# Editing a minibinder against a DUF3388 protein

The target was a DUF3388 domain-containing protein from Desulfuribacillus stibiiarsenatis.

Target sequence: MESEYDKLVNHMSKIIRDYEFCCIGISGNTGLGKSTAVKQVACNLNKAILECHELEPEAWGCLNDTFAAANKTNQLLLFDGIIVSFHLHRKFYQDLFLRYLHATTIVIEHPDIFLEQNNLSGDVFDIIFEIRTNSNHHVTYPFLY

Starting binder: MEVLAEAESPSLRIRMVRERTGVVLDVVVFFADGSTQTYPAPVPDKDGGRRPKGAAPDIDVEPAFEAEVAQAAEYAEEIAEERGVPLRS

A model of the two together, with the target as the first chain:
């Protein structure tokens, strides 16, 4: 029988493989395997990962160049929604970031906080995965209509 | 590479360009000191980018471009204010 972890990894892998771009949320407490699952997905799809901590401080002032480069090199972005939200304090930067959410392949941690901080509806995400403390994974599909 | 729409003023040149994976906005802001700033930005399609791999983007060019021109003018003013350099007039 396939584990819940394997189901999550396989499901996320299929979405990323099948669509040109996708915006994915992943939630759950720290230490429950969020980053590990996304890194396994990237490995399965032979994609490099770009995370928030890999960005030079100056990059936060020109994220469009970062996203354009990631698209050209077929990277999977794994961004912490809390950290990103702190950097989107000007409307121009927020608007530009939101444009790239639907023109890149990105996984956002803390999707609920990201939505709240940026005053966004949940349909920004194509799918949200949730990892629960009882070793069960839970997937919500906010946009199945 | 195909240019779908274009507009220009003393301070702004904006083009909507078709590329392999989507439609991109190419904006050049011109400043009074002769410098420029550019930014590429994807143009959302009708499905918000949620399309199967290989599918063409679905964009109604004329109304989308009109909206982009208005937005680019606002962004140019914000950029000029942030940099402390007036736009070319």
């Amino acid at each position: 029988m396939e584990s819940e972890y394997d189901k999550l990894v396989n499901h996320m892998s299929k979405i990323i493989r099948d669509y040109e771009f996708c915006c994915i949320g992943i939630s759950g407490n720290t230490g429950l395997g969020k980053s590990t699952a996304v890194k396994q997905v990237a490995c399965n799809l032979n994609k490099a990962i770009l995370e928030c901590h890999e960005l030079e401080p100056e990059a936060w002032g020109c994220l469009n160049d970062t996203f354009a480069a990631a698209n050209k090199t077929n990277q999977l972005l794994l961004f912490d929604g809390i950290i990103v939200s702190f950097h989107l304090h000007r409307k121009f930067y927020q608007d530009l970031f939101l444009r790239y959410l639907h023109a890149t392949t990105i996984v956002i941690e803390h999707p609920d906080i990201f939505l709240e901080q940026n005053n966004l509806s949940g349909d920004v995400f194509d799918i949200i995965f949730e990892i629960r403390t009882n070793s069960n994974h839970h997937v919500t599909y906010p946009f199945l209509y | 590479m195909e240019v779908l729409a274009e507009a220009e003023s003393p301070s702004l040149r904006i083009r909507m360009v078709r590329e392999r994976t989507g439609v991109v906005l190419d904006v050049v802001v011109f400043f009074a000191d002769g410098s420029t700033q550019t930014y590429p930005a994807p143009v959302p399609d009708k499905d918000g980018g949620r399309r199967p791999k290989g599918a063409a983007p679905d964009i109604d060019v004329e109304p989308a471009f009109e909206a982009e021109v208005a937005q680019a003018a606002e962004y140019a003013e914000e950029i000029a204010e942030e940099r402390g350099v007036p736009l070319r007039s």

All structures and effects on binding described here were computed, not measured.

## 1. P44->A, K53->Q, E82->D

Binder P44 grazed target R99, and E82 hydrogen-bonded to target Y93. K53 lay against target Y19 and E20, pairing backbones with D18.

The edits were predicted to be tolerated without real gain, so the starting design remained the parent. Q53 kept the backbone pairing, while D82 still reached target Y93 and salt-bridged R90. Retaining these bonds probably kept the effect small.

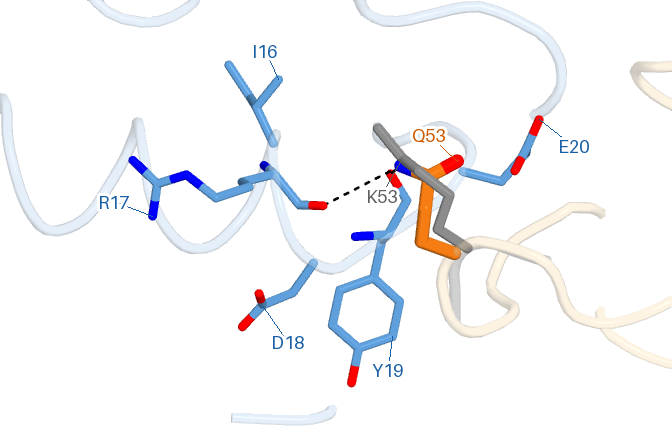
K53->Q beside target R17 to E20, with the old side chain gray, the new one orange and target residues blue. The close-ups each come from a single predicted structure, whose polar contacts are dashed; the discussion ignores those that don't recur across predictions.

## 2. Y39->F, P42->G, Y75->R

Both binder tyrosines leaned on target F92, and Y75 hydrogen-bonded to target D95. P42 nestled among target R99, Y100 and A103.

This design ranked far lower and was dropped. It could not be placed reliably. Glycine lacks proline's bulk and rigidity, and arginine has no aromatic ring, so either loss may have mattered.

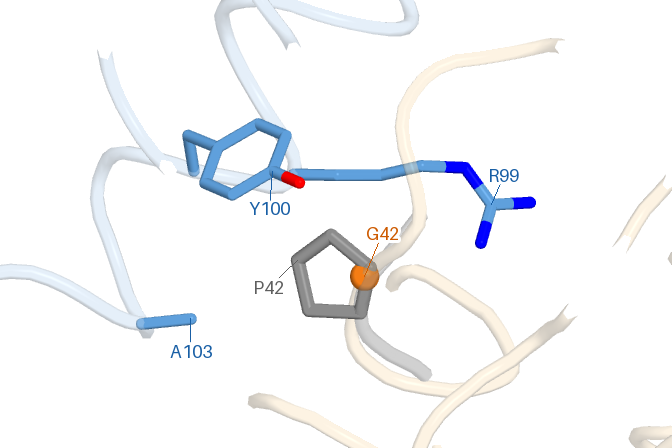
P42->G overlaid on the parent's pose, near target R99, Y100 and A103.

## 3. P44->S, R51->L, K53->E

Binder R51 and K53 paired backbones with target E20 and D18, respectively, while P44 brushed target R99.

Binding was predicted to weaken greatly, and the parent stayed. No dependable arrangement emerged. Backbone bonds need not depend on the side chain, so the old contacts did not identify a cause.

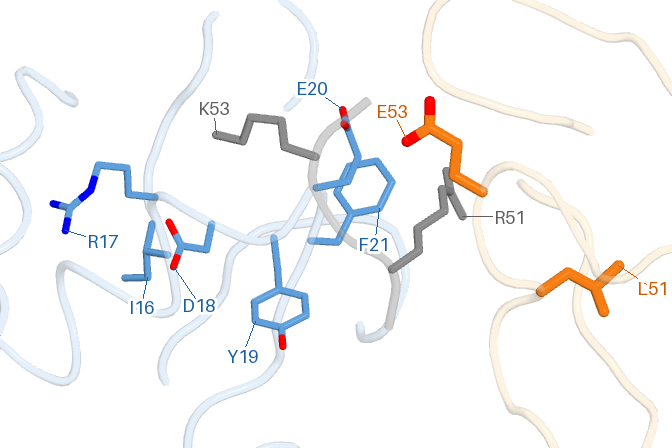
K53->E and R51->L superimposed on the parent's pose, beside target I16 to F21.

## 4. P42->Q, E78->M

Besides its ring contacts, binder P42 made a backbone hydrogen bond to target R99. E78 only skimmed target R90 and F92.

Predicted to bind more weakly, the design was set aside. The binder shifted: Q42 met target F21 and A103, and M78 met target F92 and Y93. Hydrogen bonds to target D95, R99 and Y100 disappeared, suggesting that the new packing could not repay the displacement.

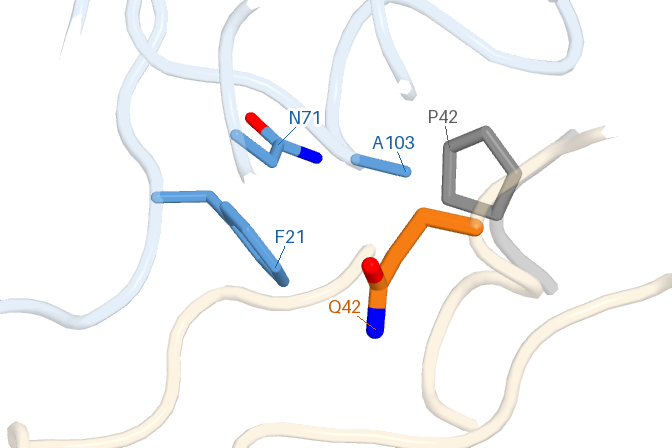
P42->Q near target F21, N71 and A103, with the parent laid onto the new pose.

## 5. K53->L, E68->W

Binder K53 ran alongside target D18 to E20, and E68, on the helix, salt-bridged target R99.

The pair was predicted to be severely damaging and was discarded. The binding geometry was uncertain, but tryptophan cannot supply the charge that complemented target R99, one plausible cost.

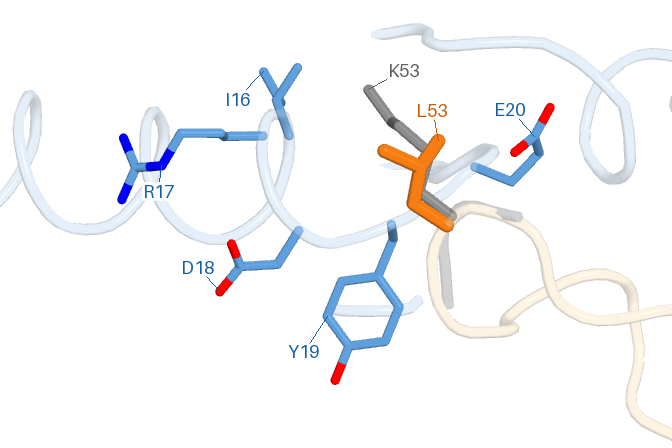
K53->L beside target I16 to E20.

## 6. R50->G, Y75->L

From a binder loop, R50 salt-bridged target D126 and bonded to the backbone of D123. Binder Y75 contacted target F92 and D95.

The design ranked lower, leaving the parent in place. Its contacts could not be trusted, though removing arginine's charge and tyrosine's hydroxyl presumably cost polar interactions at separate sites.

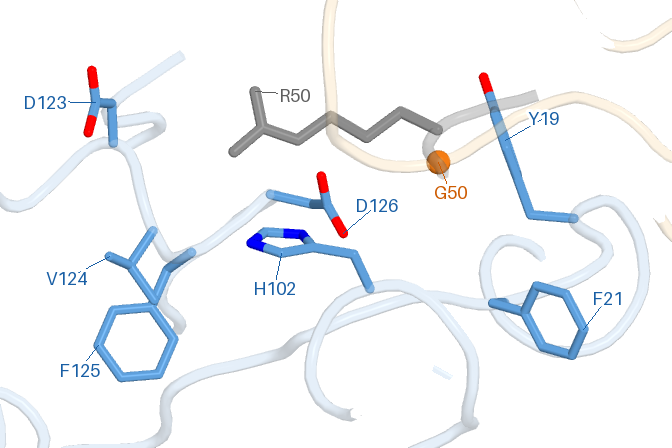
R50->G among target H102, D123, V124 and D126.

## 7. T38->S, Q71->L

Neither T38, on the binder's fourth strand, nor helical Q71 touched the target consistently.

Together the edits were predicted to strengthen binding, and this became the parent. S38 still made no lasting contact, L71 grazed target R99, and binder E74 gained a salt bridge to target K91. The helix may have settled more favorably, but neither edit was tested alone.

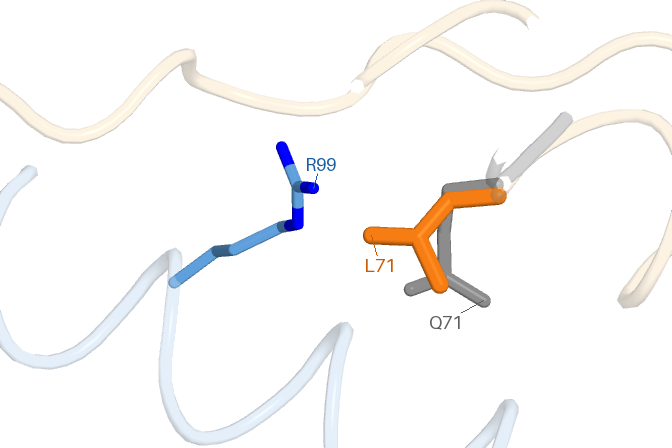
Q71->L near target R99.

## 8. Y75->K, E81->P

Binder Y75 rested against target K91, F92 and D95, while E81 salt-bridged target R90 in this parent.

Weaker binding was predicted, and neither edit was kept. K75 still touched target F92 and formed a salt bridge with D95, but P81 lost contact and binder E74 lost its bridge. Proline may have disturbed the helix, and lysine probably replaced the ring's packing only partly.

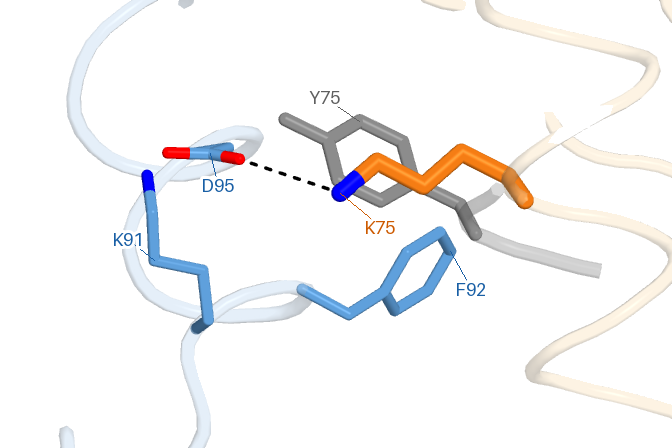
Y75->K beside target K91, F92 and D95.

## 9. T21->H, P42->V

Binder loop residue T21 touched target E20 and F21, and P42 occupied its niche beside target R99, Y100 and A103.

The design ranked far below the parent and went no further. With no convincing placement, I could only suspect that histidine crowded the loop or valine fitted proline's niche poorly.

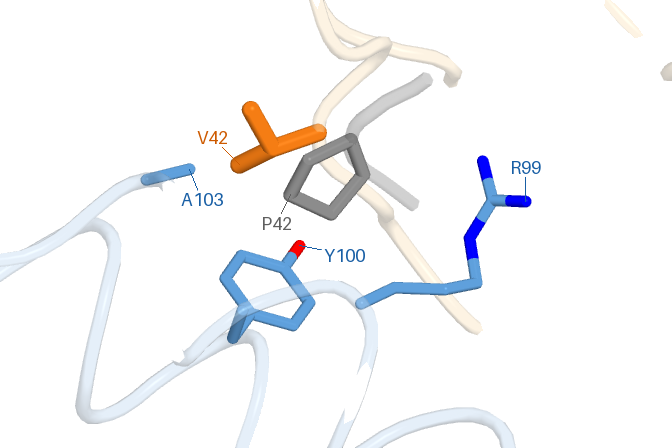
P42->V against target R99, Y100 and A103.

## 10. V24->L, P40->V, E68->D

Binder V24 had no stable target contact. The P40 backbone hydrogen-bonded to target Y100, and E68 paired with target R99.

This design was predicted to bind more tightly and became the parent. V40 and D68 preserved those interactions, and L24 stayed off the interface. Binder T21 lost target E20, and E74 lost its bridge, so the contacts did not explain the gain.

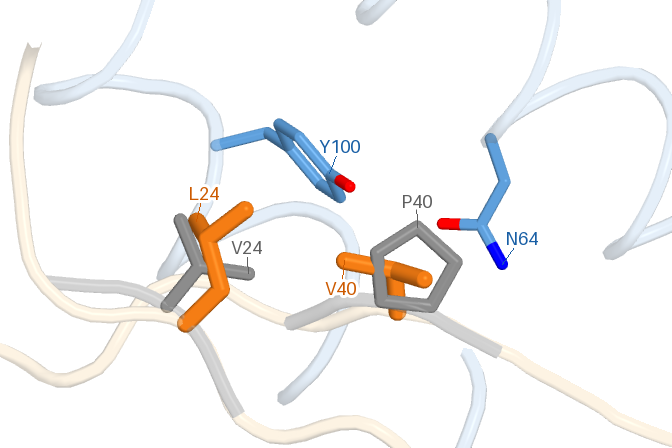
P40->V and V24->L, shown with target N64 and Y100.

## 11. A41->W, P52->Y, E82->N

Binder A41 lightly touched target L96, R99 and Y100, as P52 did target D18 to E20. E82 bonded to target Y93.

The combination was predicted to be very damaging and was rejected. W41 spread across target F92, D95, L96 and R99, and Y52 met target D18 and Y19. N82 traded target Y93 for R90, while binder E81 lost its bridge. Crowding or lost polar bonds may have outweighed the added surface.

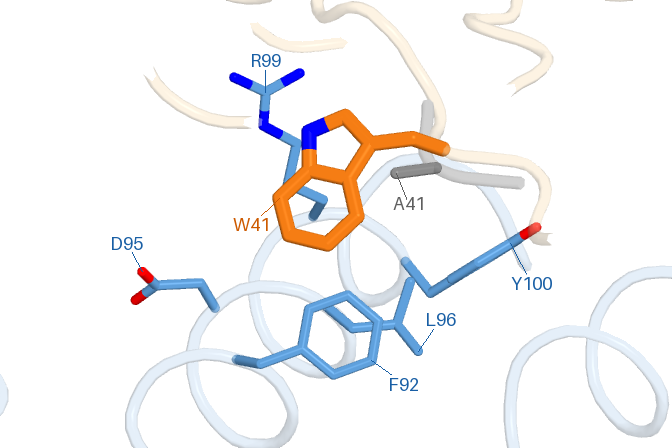
A41->W among target F92, D95, L96, R99 and Y100.

## 12. P42->I, D68->I, L71->F

These binder positions converged on target R99: P42 pressed against it, D68 balanced its charge and L71 brushed it.

Predicted binding weakened sharply, so the parent stood. The complex was poorly defined, but surrounding an arginine with hydrophobic bulk while removing its acidic partner was probably unfavorable.

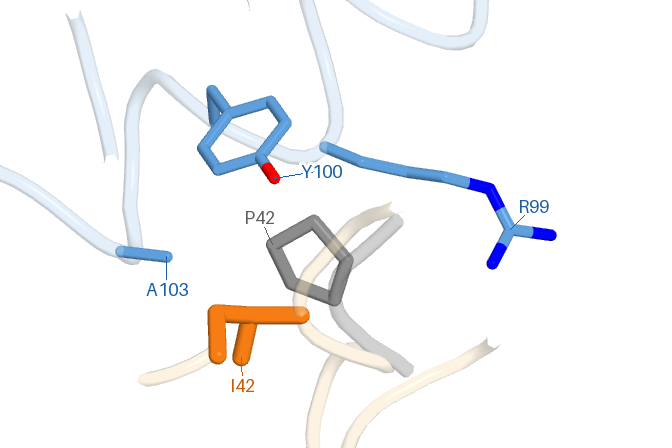
P42->I overlaid on the parent's pose, beside target R99, Y100 and A103.

## 13. E2->T, K53->E

Binder E2 made no persistent contact. K53 touched target R17, Y19 and E20 and paired backbones with D18.

The edits were predicted to be advantageous, giving a new parent. T2 stayed uninvolved, E53 only skimmed the target, and binder R51 and G54 lost their bonds to target E20. Meanwhile, binder R20 bonded to the backbone of target K72, and T21 to target N71. This exchange between loops may explain the gain. K53->E also appeared in design 3, so the accompanying edits or the parent evidently mattered.

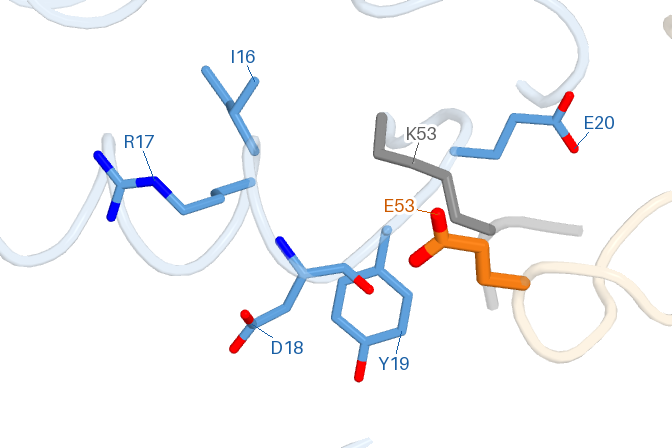
K53->E near target R17, D18 and E20.

## 14. Y39->I, E78->L

Binder Y39 leaned on target F92, whose backbone was hydrogen-bonded to binder E78.

This design ranked much lower and was not retained. No credible docking emerged, though losing both aromatic packing and a polar bond plausibly loosened the hold around target F92.

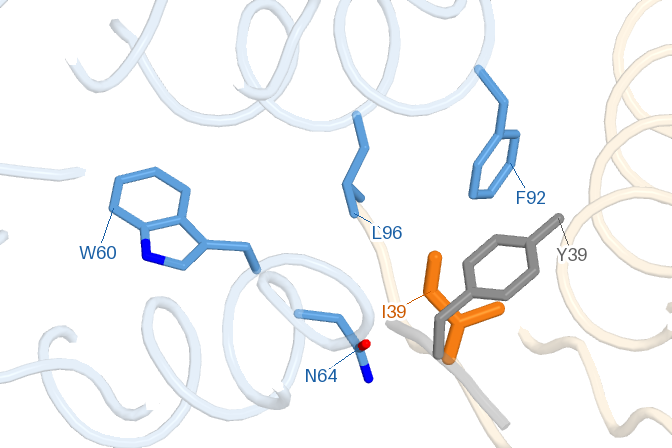
Y39->I among target W60, N64, F92 and L96.

## 15. Y39->M, A41->D

On the binder's fourth strand, Y39 contacted target F92, and A41 just reached target L96, R99 and Y100.

Far weaker binding was predicted, and the parent was kept. The new contacts were uncertain. Methionine lacks a flat ring, and aspartate may have been costly to bury near target L96.

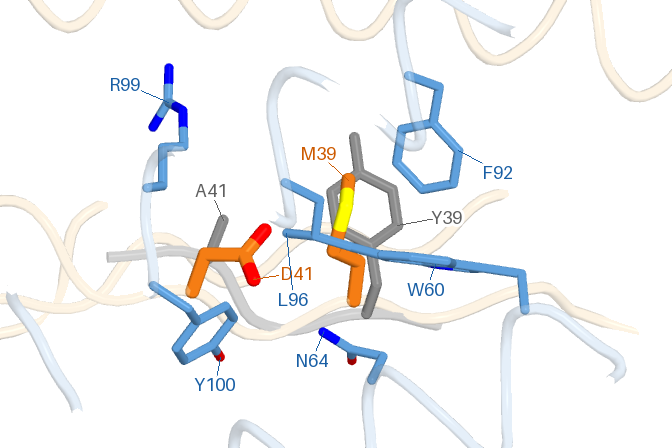
Y39->M and A41->D laid onto the parent's pose, near target F92, L96, R99 and Y100.

## 16. R20->H, Y75->I, E82->V

Binder R20, Y75 and E82 hydrogen-bonded to target K72, D95 and Y93, respectively.

The edits were predicted to be highly damaging and were dropped. The binder found no clear position, perhaps because isoleucine and valine side chains cannot hydrogen-bond and histidine lacks arginine's reach.

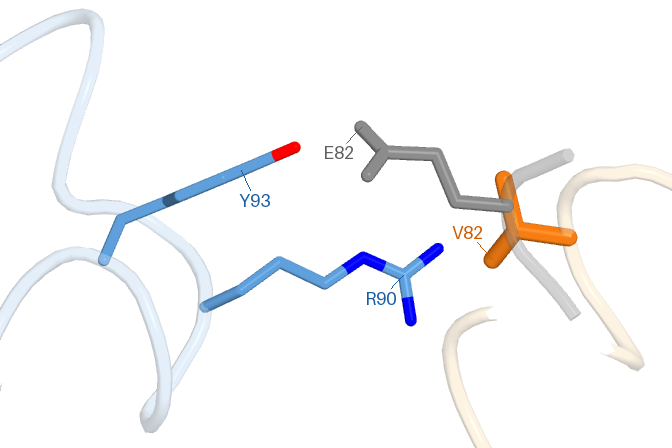
E82->V superimposed on the parent's pose, beside target R90 and Y93.

## What the target wants

Design 13 was the best overall and ranked far higher than the start. It carried E2->T, V24->L, T38->S, P40->V, K53->E, E68->D and Q71->L.

Final binder: MTVLAEAESPSLRIRMVRERTGVLLDVVVFFADGSTQSYVAPVPDKDGGRRPEGAAPDIDVEPAFEADVALAAEYAEEIAEERGVPLRS

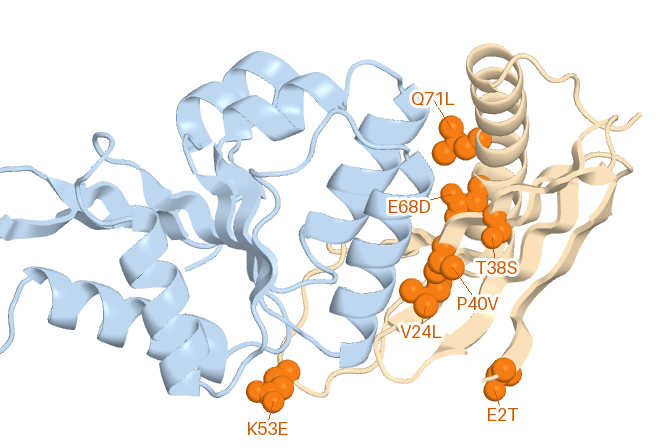
The final complex, with the target pale blue, the binder pale orange and side chains differing from the start as orange spheres.

The predictions favored binder tyrosines at 39 and 75 around target F92, supported by hydrophobic I79, and proline at 42 against target R99, Y100 and A103. Every design replacing Y39, P42 or Y75 ranked lower, though always with other edits present. Binder position 40 bonded through its backbone and accepted valine.

Around that core, the favored design matched charges: binder R50 with target D126, an acid at 68 with target R99, and E74 and E81 with target K91 and R90. Polar binder residues R20, T21, E78 and E82 supplied hydrogen bonds, while lysine at 53 was dispensable.

The predictions argued against combinations that stripped these polar partners, put bulk or charge at binder position 41, or introduced proline into the helix. Predicted gains came from edits around an intact core.